# Redesigning an antibody against bacterial acyl-CoA-binding protein

The starting design is an antibody Fv whose heavy-chain loops rest against the helices of a bacterial acyl-CoA-binding protein. All structures and binding effects here are computed predictions, not measurements.

Target: MSDLASLFQTAQDEVVKLNDAPDVQTKLKLYALFKQASEGDVSGDRPGAINFVAQAKYDAWAKLKGVSSDGAKQQYIDLVEELKRNDS

Starting design: VH: EVQLVESGGGVVQPGGSLRLSCVASGFTFSISEDNWVRQAPGKGLEWVAFVIELNNKEYYAESVRGRFTISRDDSKNTVFLQMDSLRPEDTAIYYCAKDWEDLSSEDSGSLEQHWGQGTLVTVSS VL: QSALTQPASVSGSPGQSITISCTGTSSDVGRIDSVSWYRQHPGEAPKAIIFDVNKRPSGISNRFSGSKFGNTASLTISGLQAEDEADYYCAADTADGLLLFGGGTKVTVL

Backbone model:
């Protein structure tokens, strides 16, 4: 298992254990980075307006189009480490 | 396990004010809509207000518009209902309720709902 | 405003199936596509039993099912049990995105 893949898995395990909830934009960025790292560029149709959360998730993922899997993993790890430093 | 705990209810005279709080725990990696729903004694459920975490837009029932204000403190995972110009018809148990989606799951299309146990507001002379 | 109409009461015997209706009363109110159902036992907080018309939250018995046809949503309780005796509320979004509850249905198990 590569060092990056191991760190990415550790970051995923740690993010759900934070005491302080990140703000909504940070939550969406984490989701988007996870999807980009795991599945690549966004796929499927943009959800309809009535599904506000689903649209926001799609749009956040779409902003990462073209980011490599390894790049997305590193950004995810860095963001989780920042959140841990600021956690109560 | 998720929890919602309301507080701030009490007895107040007409024209008075109260501020309700709803503290949430167990929702760390989710996106939610936060609601206040009330139930007058012996009556059905009436939606009062909600706020959408995604964009902070606030919505109010006509019966409370201009008198009640919903707000959020993201740092403490708390939702408030400021109630001003209270009337006897505002007497009710006030529940907070959270519609939320867990972002930690691969299948993120599942919505969950959770309700607190309520706090009693009595408006009487 | 009671923009969602429910029967005031429904009754049945243990083991039977009952159905509670929830009908939108105007075109700008009650989008049945997002209807949810709540059960409330006396002295307790409401509990969601159906969302998105026909989906059950975790821990809700498959005896509860939801459906819709036209502007009417239905909650069906099969294999009726004494614990099902409660008040049941539908809720739906208006065209403006506001939330409305139906007037409630008292279910009695005979």
């Amino acid at each position: 298992m590569s060092d990056l893949a191991s760190l990415f898995q550790t970051a995923q395990d740690e993010v759900v254990k934070l005491n302080d909830a990140p703000d909504v934009q940070t939550k969406l960025k984490l989701y988007a980075l996870f999807k980009q790292a795991s599945e690549g560029d966004v796929s499927g149709d943009r959800p309809g307006a009535i599904n506000f959360v689903a649209q926001a998730k799609y749009d956040a993922w779409a902003k990462l189009k073209g980011v490599s899997s390894d790049g997305a993993k590193q950004q995810y790890i860095d963001l989780v480490e920042e959140l841990k430093r600021n956690d109560s | 396990e998720v929890q919602l705990v309301e507080s701030g209810g009490g007895v107040v005279q007409p024209g008075g004010s109260l501020r309700l709080s709803c503290v949430a725990s167990g929702f760390t990696f989710s996106i939610s809509e936060d609601n206040w729903v009330r139930q007058a004694p012996g009556k059905g459920l009436e939606w009062v207000a909600f706020v959408i975490e995604l964009n902070n837009k606030e919505y109010y029932a006509e019966s409370v518009r201009g008198r009640f204000t919903i707000s959020r403190d993201d740092s403490k995972n708390t939702v408030f209902l400021q109630m001003d110009s209270l009337r006897p018809e505002d007497t009710a148990i006030y529940y907070c309720a959270k519609d939320w989606e867990d972002l930690s799951s691969e299948d993120s299309g599942s919505l969950e709902q959770h309700w607190g146990q309520g706090t009693l507001v009595t408006v009487s002379s | 405003q009671s923009a969602l109409t429910q029967p005031a009461s429904v009754s049945g015997s243990p083991g039977q199936s009952i159905t509670i209706s929830c009908t939108g009363t105007s075109s700008d109110v009650g989008r049945i596509d997002s209807v949810s159902w709540y059960r409330q036992h006396p002295g307790e907080a409401p509990k969601a039993i159906i969302f998105d018309v026909n989906k059950r939250p975790s821990g809700i018995s498959n005896r509860f099912s939801g459906s819709k046809f036209g502007n009417t949503a239905s909650l069906t309780i099969s294999g009726l049990q004494a614990e099902d005796e409660a008040d049941y509320y539908c809720a739906a979004d208006t065209a403006d995105g506001l939330l409305l509850f139906g007037g409630g249905t008292k279910v009695t198990v005979l």

The prefixes H: and L: mark heavy- and light-chain residues, numbered sequentially along each chain; unprefixed residues belong to the target.

In CDR-H1, H:Phe29 and H:Ile31 cover a patch including Val24, Leu28 and Leu30. In CDR-H2, H:Ile52 and H:Leu54 meet Phe52, while H:Glu53 pairs with Lys27. CDR-H3 reaches Lys27, Phe34 and Lys57.

## Trial 1

In CDR-H3, H:Glu101 forms a salt bridge with Lys57, and H:Ser104 grazes Val16. What do H:p.Glu101Tyr and H:p.Ser104His do?

The predicted effect is positive, making this design the current lead. The tyrosine rests on Val53; the histidine contacts Gln12 and Phe34 and hydrogen-bonds to Tyr76. Both rings probably improve the fit, though their contributions are not separated.

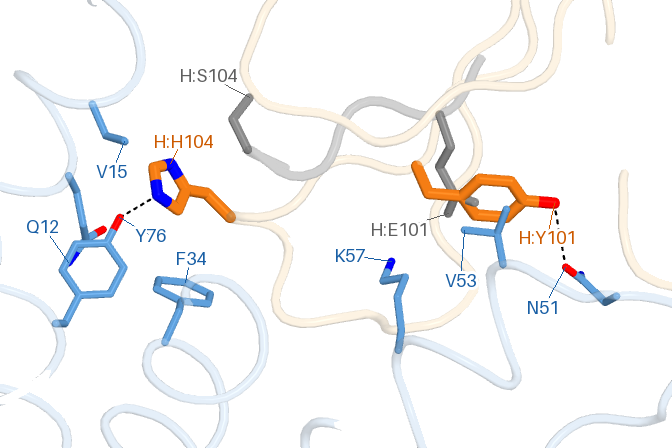
H:p.Glu101Tyr and H:p.Ser104His near Val53 and Tyr76, with old side chains gray, new ones orange and target residues blue. Dashes in these pictures mark polar contacts in a single prediction; a bond that most other predictions lack is treated as absent in the text.

## Trial 2

H:Glu33 touches Val53, H:Asp102 brushes Lys57, and H:Leu103 lies against Lys27 and Tyr31. How do H:p.Glu33Leu, H:p.Asp102Glu and H:p.Leu103Glu fare together?

Their predicted effect is strongly negative. No reliable pose emerges, so contacts cannot explain the loss.

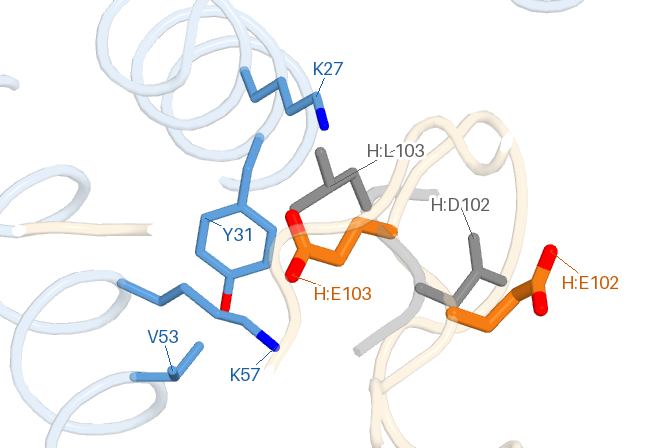
H:p.Asp102Glu and H:p.Leu103Glu, with Lys27, Tyr31 and Lys57.

## Trial 3

H:Asp102 only skims Lys57. What follows from H:p.Asp102Pro?

A positive predicted effect carries it into the current lead. Lys57 gains a backbone hydrogen bond with H:Pro102 and another bond with H:Ser105. Proline restricts backbone motion and may hold CDR-H3 in a suitable shape.

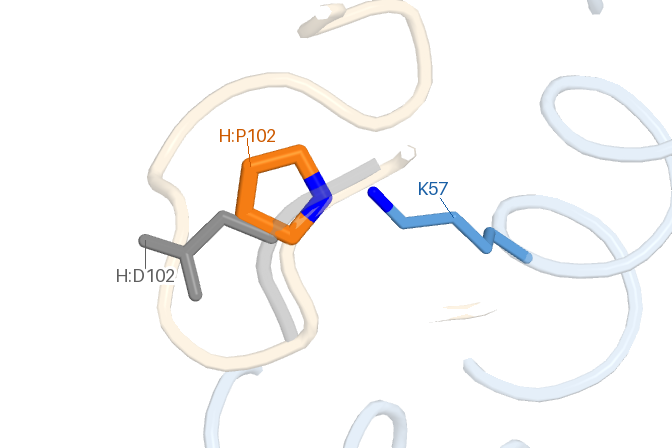
H:p.Asp102Pro beside Lys57.

## Trial 4

H:Tyr101 covers Val53, while H:Leu103 meets Lys27 and Tyr31. What happens with H:p.Tyr101Ser and H:p.Leu103Val?

The predicted effect is negative. Serine hydrogen-bonds to Lys57 but leaves Val53; valine keeps leucine's partners and adds Leu30. Lost aromatic packing may outweigh these gains.

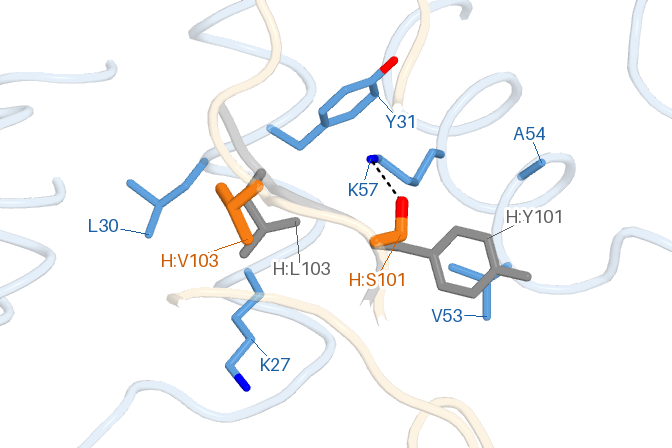
H:p.Tyr101Ser and H:p.Leu103Val near Tyr31, Val53 and Lys57.

## Trial 5

H:Glu53 touches Val24 and forms a salt bridge with Lys27. How does H:p.Glu53Tyr compare?

Here the predicted effect is strongly negative, and the pose is too uncertain to read. A neutral ring cannot keep the salt bridge, which is a plausible cause.

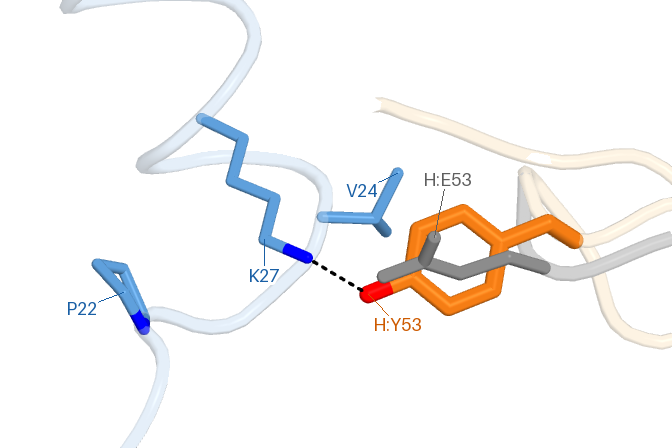
H:p.Glu53Tyr, with Val24 and Lys27.

## Trial 6

H:His104 contacts Gln12 and Phe34 and bonds to Tyr76; L:Asp96 in CDR-L3 has no stable target partner. What do H:p.His104Phe and L:p.Asp96Trp bring?

They have a large negative predicted effect. The pose shifts, phenylalanine settles against Tyr31 and Phe34, and tryptophan finds no lasting contact. Losing hydrogen bonds to Tyr76 and Lys57 probably contributes.

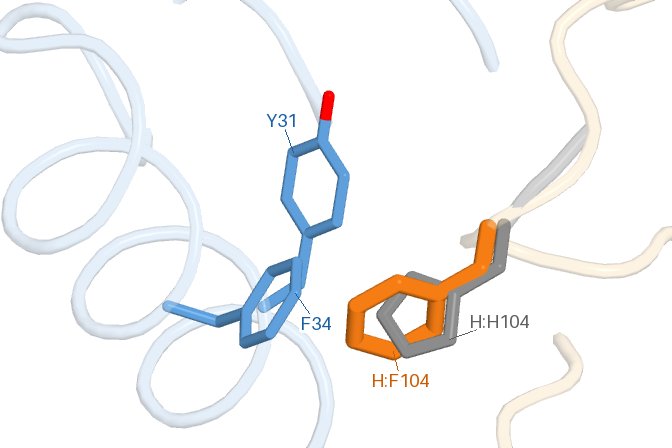
H:p.His104Phe near Tyr31 and Phe34, with the old binder overlaid on the new pose.

## Trial 7

H:Glu33 in CDR-H1 leans on Val53. What does H:p.Glu33His do?

Its predicted effect is negative. Histidine only grazes Phe52 and Val53, suggesting that the ring fits less well than flexible glutamate.

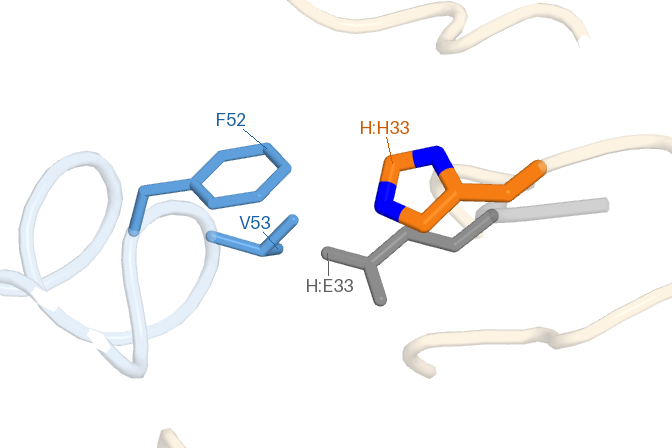
H:p.Glu33His beside Phe52 and Val53.

## Trial 8

H:Leu54 meets Phe52 and Ala56, and H:His104 engages Gln12, Phe34 and Tyr76. How do H:p.Leu54Ile and H:p.His104Phe fare?

Together, their predicted effect is strongly negative. Isoleucine keeps only Ala56, and phenylalanine touches Leu30 in place of histidine's partners. Either loss could be responsible.

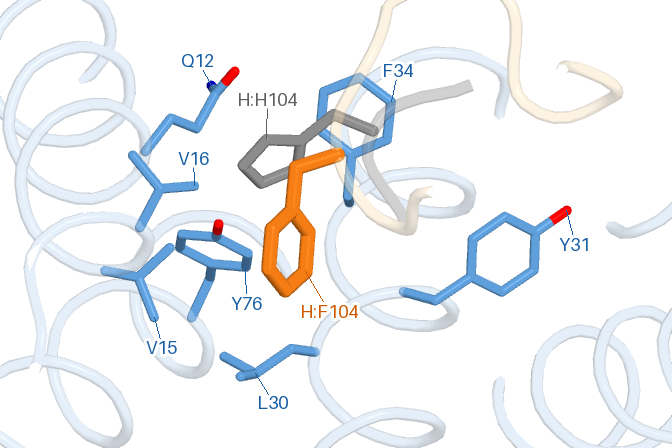
H:p.His104Phe near Leu30, Phe34 and Tyr76.

## Trial 9

H:Phe29 spans Val15, Val16, Pro22 and Leu30. What comes of H:p.Phe29Ile?

The predicted effect is negative. Isoleucine retains just Val16 and Pro22. Although hydrophobic, it seems too small to cover this broad nonpolar patch.

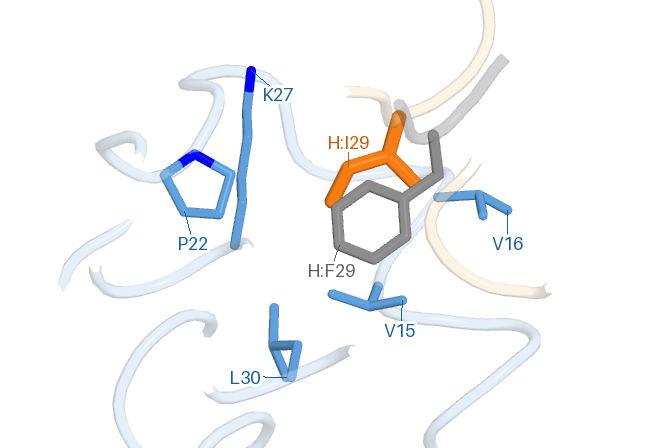
H:p.Phe29Ile among Val15, Val16, Pro22 and Leu30.

## Trial 10

H:Ile31 contacts Val24, Lys27, Leu28 and Val53. In CDR-H3, H:Ser108 touches Tyr58 and makes backbone hydrogen bonds with Tyr31 and Lys57. What about H:p.Ile31Leu with H:p.Ser108Asp?

This pair has a negative predicted effect. Aspartate gains a salt bridge with Lys35, but leucine loses Lys27 and Leu28. Looser CDR-H1 packing may cost more than the bridge supplies.

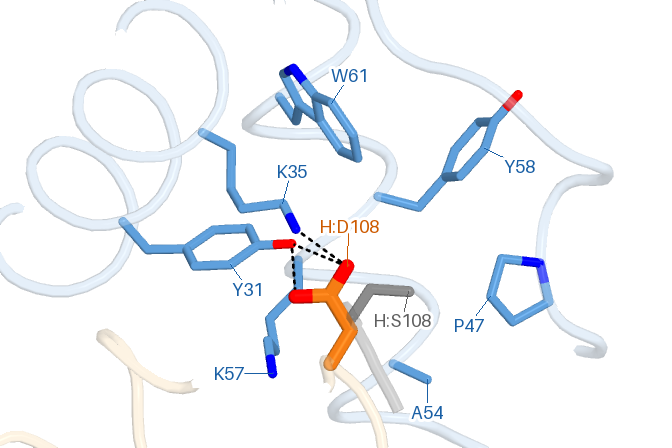
H:p.Ser108Asp near Tyr31, Lys35 and Lys57.

## Trial 11

H:Tyr101 rests on Val53. How does H:p.Tyr101Asp compare?

The predicted effect is negative and large. Aspartate pairs with Lys57, but the pose moves, and H:Pro102 and H:Ser105 lose their bonds to that lysine. The salt bridge apparently cannot replace these bonds and the ring's packing.

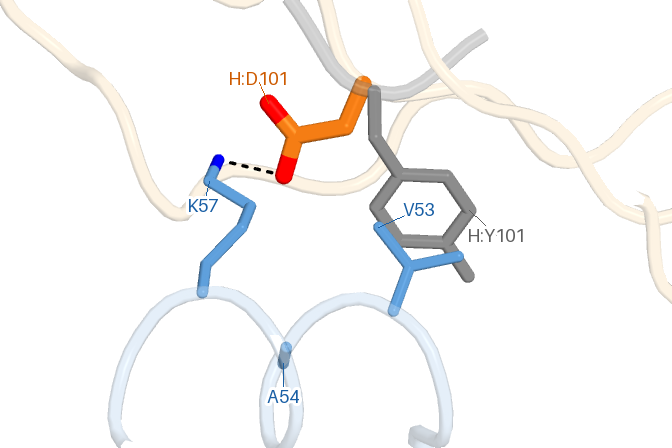
H:p.Tyr101Asp beside Val53 and Lys57.

## Trial 12

H:Glu33 and H:Tyr101 both touch Val53, and H:Ser105 bonds to Lys57. What follows from H:p.Glu33Met, H:p.Tyr101Ile and H:p.Ser105Gln?

A strongly negative effect is predicted. Isoleucine still meets Val53, but neither methionine nor glutamine holds a contact, and H:His104 leaves Phe34. These losses may share the blame.

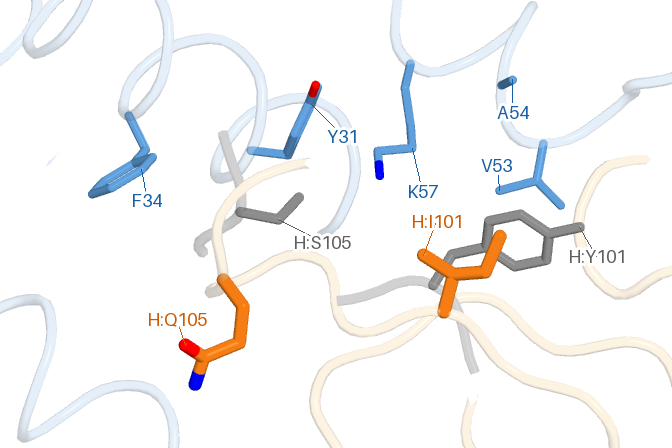
H:p.Tyr101Ile and H:p.Ser105Gln near Phe34, Val53 and Lys57.

## Trial 13

L:Asp93 in CDR-L3 makes no consistent target contact. What does L:p.Asp93Arg do?

The predicted effect is positive, and the change joins the current lead. Arginine lies against Ile50, in a target loop, and Phe52. No salt bridge appears, so its longer reach probably helps.

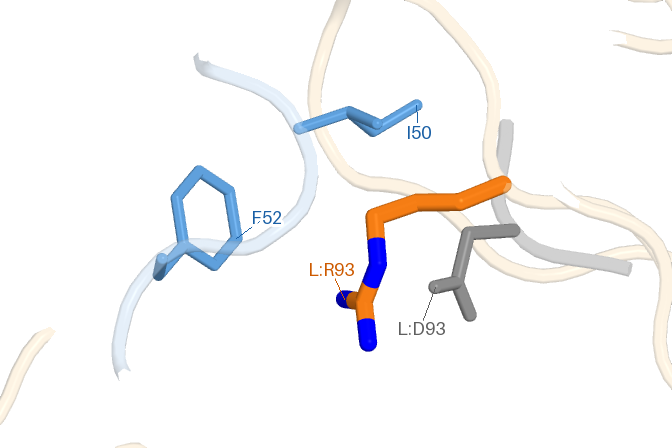
L:p.Asp93Arg beside Ile50 and Phe52.

## Trial 14

H:Ser105 hydrogen-bonds to Lys57. What happens with H:p.Ser105Tyr?

Its predicted effect is strongly negative. Tyrosine trades that bond for packing against Phe34, and H:Glu106 loses its backbone bond with Lys35. The bulky ring may disturb the loop.

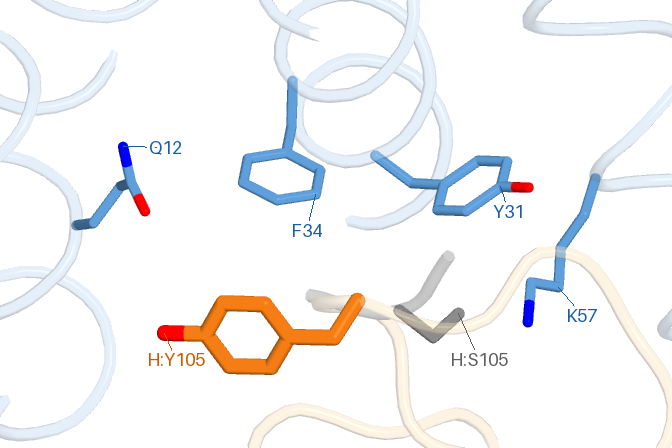
H:p.Ser105Tyr near Phe34 and Lys57.

## Trial 15

H:Ile52 touches Phe52, H:Ser108 engages Tyr31, Lys57 and Tyr58, and L:Ile32 in CDR-L1 lacks a regular target partner. How do H:p.Ile52Leu, H:p.Ser108Pro and L:p.Ile32His fare?

With a positive predicted effect, all three enter the current lead. Leucine keeps Phe52, and histidine reaches Ile50. Proline nestles against Ala54, Tyr58 and Trp61, preserving the backbone bond with Lys57. Broader packing is the likely reason, though no single change can be credited.

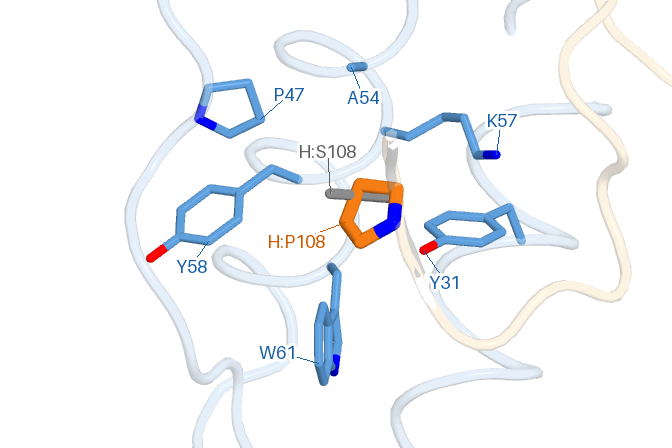
H:p.Ser108Pro among Ala54, Tyr58 and Trp61.

## Trial 16

H:Glu53 pairs with Lys27, and H:Tyr101 covers Val53. What do H:p.Glu53Arg and H:p.Tyr101Asp bring?

The predicted effect is strongly negative. Aspartate touches Val53 and pairs with Lys57, while arginine merely brushes Val24. Reversing the charge of Lys27's partner probably hurts, but the aspartate is also unfavorable alone in trial 11.

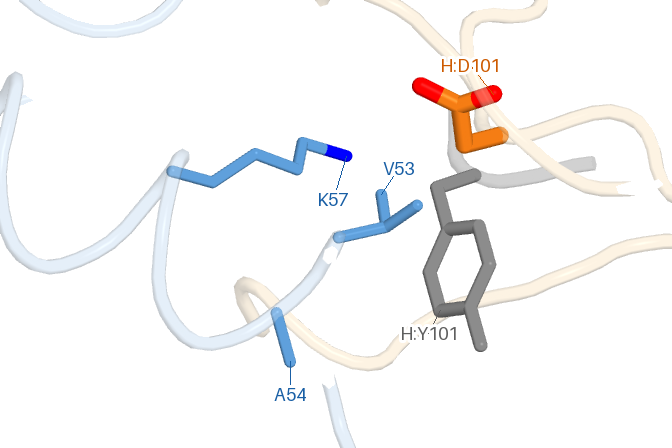
H:p.Tyr101Asp near Val53, Ala54 and Lys57.

## Trial 17

H:Glu53 bridges to Lys27, and L:His32 touches Ile50. What about H:p.Glu53Asp with L:p.His32Lys?

A negative effect is predicted. Aspartate keeps the salt bridge; the new lysine leaves Ile50 for Gly48 and the backbone of Arg46. With other contacts both gained and lost, the cause is unclear.

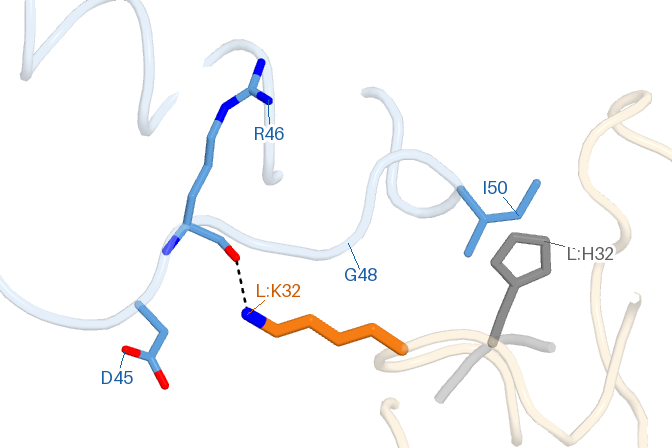
L:p.His32Lys near Arg46, Gly48 and Ile50.

## Trial 18

H:His104 contacts Gln12 and Phe34 and hydrogen-bonds to Tyr76. What does H:p.His104Phe do alone?

The predicted effect is strongly negative. Phenylalanine sits against Val15, Phe34 and Tyr76 but cannot make the hydrogen bond. Histidine's polar ring therefore seems important, consistent with trials 6 and 8.

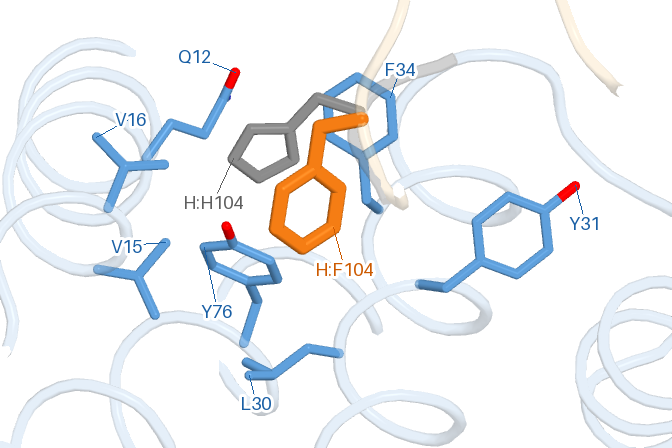
H:p.His104Phe among Val15, Phe34 and Tyr76.

## What the predictions favor

The best design comes from trial 15 and also carries the changes of trials 1, 3 and 13. Relative to the start, the predicted effect is strongly positive, and the interface is modelled with confidence.

Final design: VH: EVQLVESGGGVVQPGGSLRLSCVASGFTFSISEDNWVRQAPGKGLEWVAFVLELNNKEYYAESVRGRFTISRDDSKNTVFLQMDSLRPEDTAIYYCAKDWYPLHSEDPGSLEQHWGQGTLVTVSS VL: QSALTQPASVSGSPGQSITISCTGTSSDVGRHDSVSWYRQHPGEAPKAIIFDVNKRPSGISNRFSGSKFGNTASLTISGLQAEDEADYYCAARTADGLLLFGGGTKVTVL

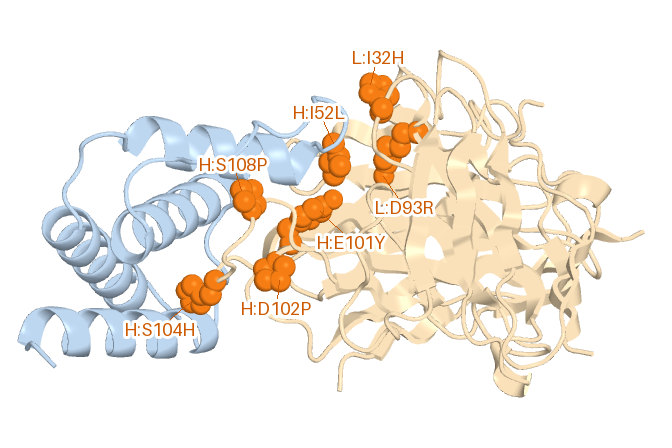
The final complex, with the target pale blue, the binder pale orange and changed side chains as orange spheres.

The predictions favor broad nonpolar coverage of the target's helices: H:Phe29 over Val15, Val16 and Leu30, H:Tyr101 on Val53, and aliphatic side chains at H:31, H:52, H:54 and H:103. Proline suits H:102, and the long L:Arg93 extends the interface to Ile50. H:Pro108 and L:His32 add packing, though they are supported only as part of a group.

The favored polar contacts are an acid at H:53 facing Lys27, a hydrogen-bonding ring at H:104 facing Tyr76, and a small hydroxyl side chain at H:105 facing Lys57. The predictions argue against removing these partners, shrinking the aromatic side chains at H:29 and H:101, or gaining a salt bridge at the expense of existing packing and hydrogen bonds.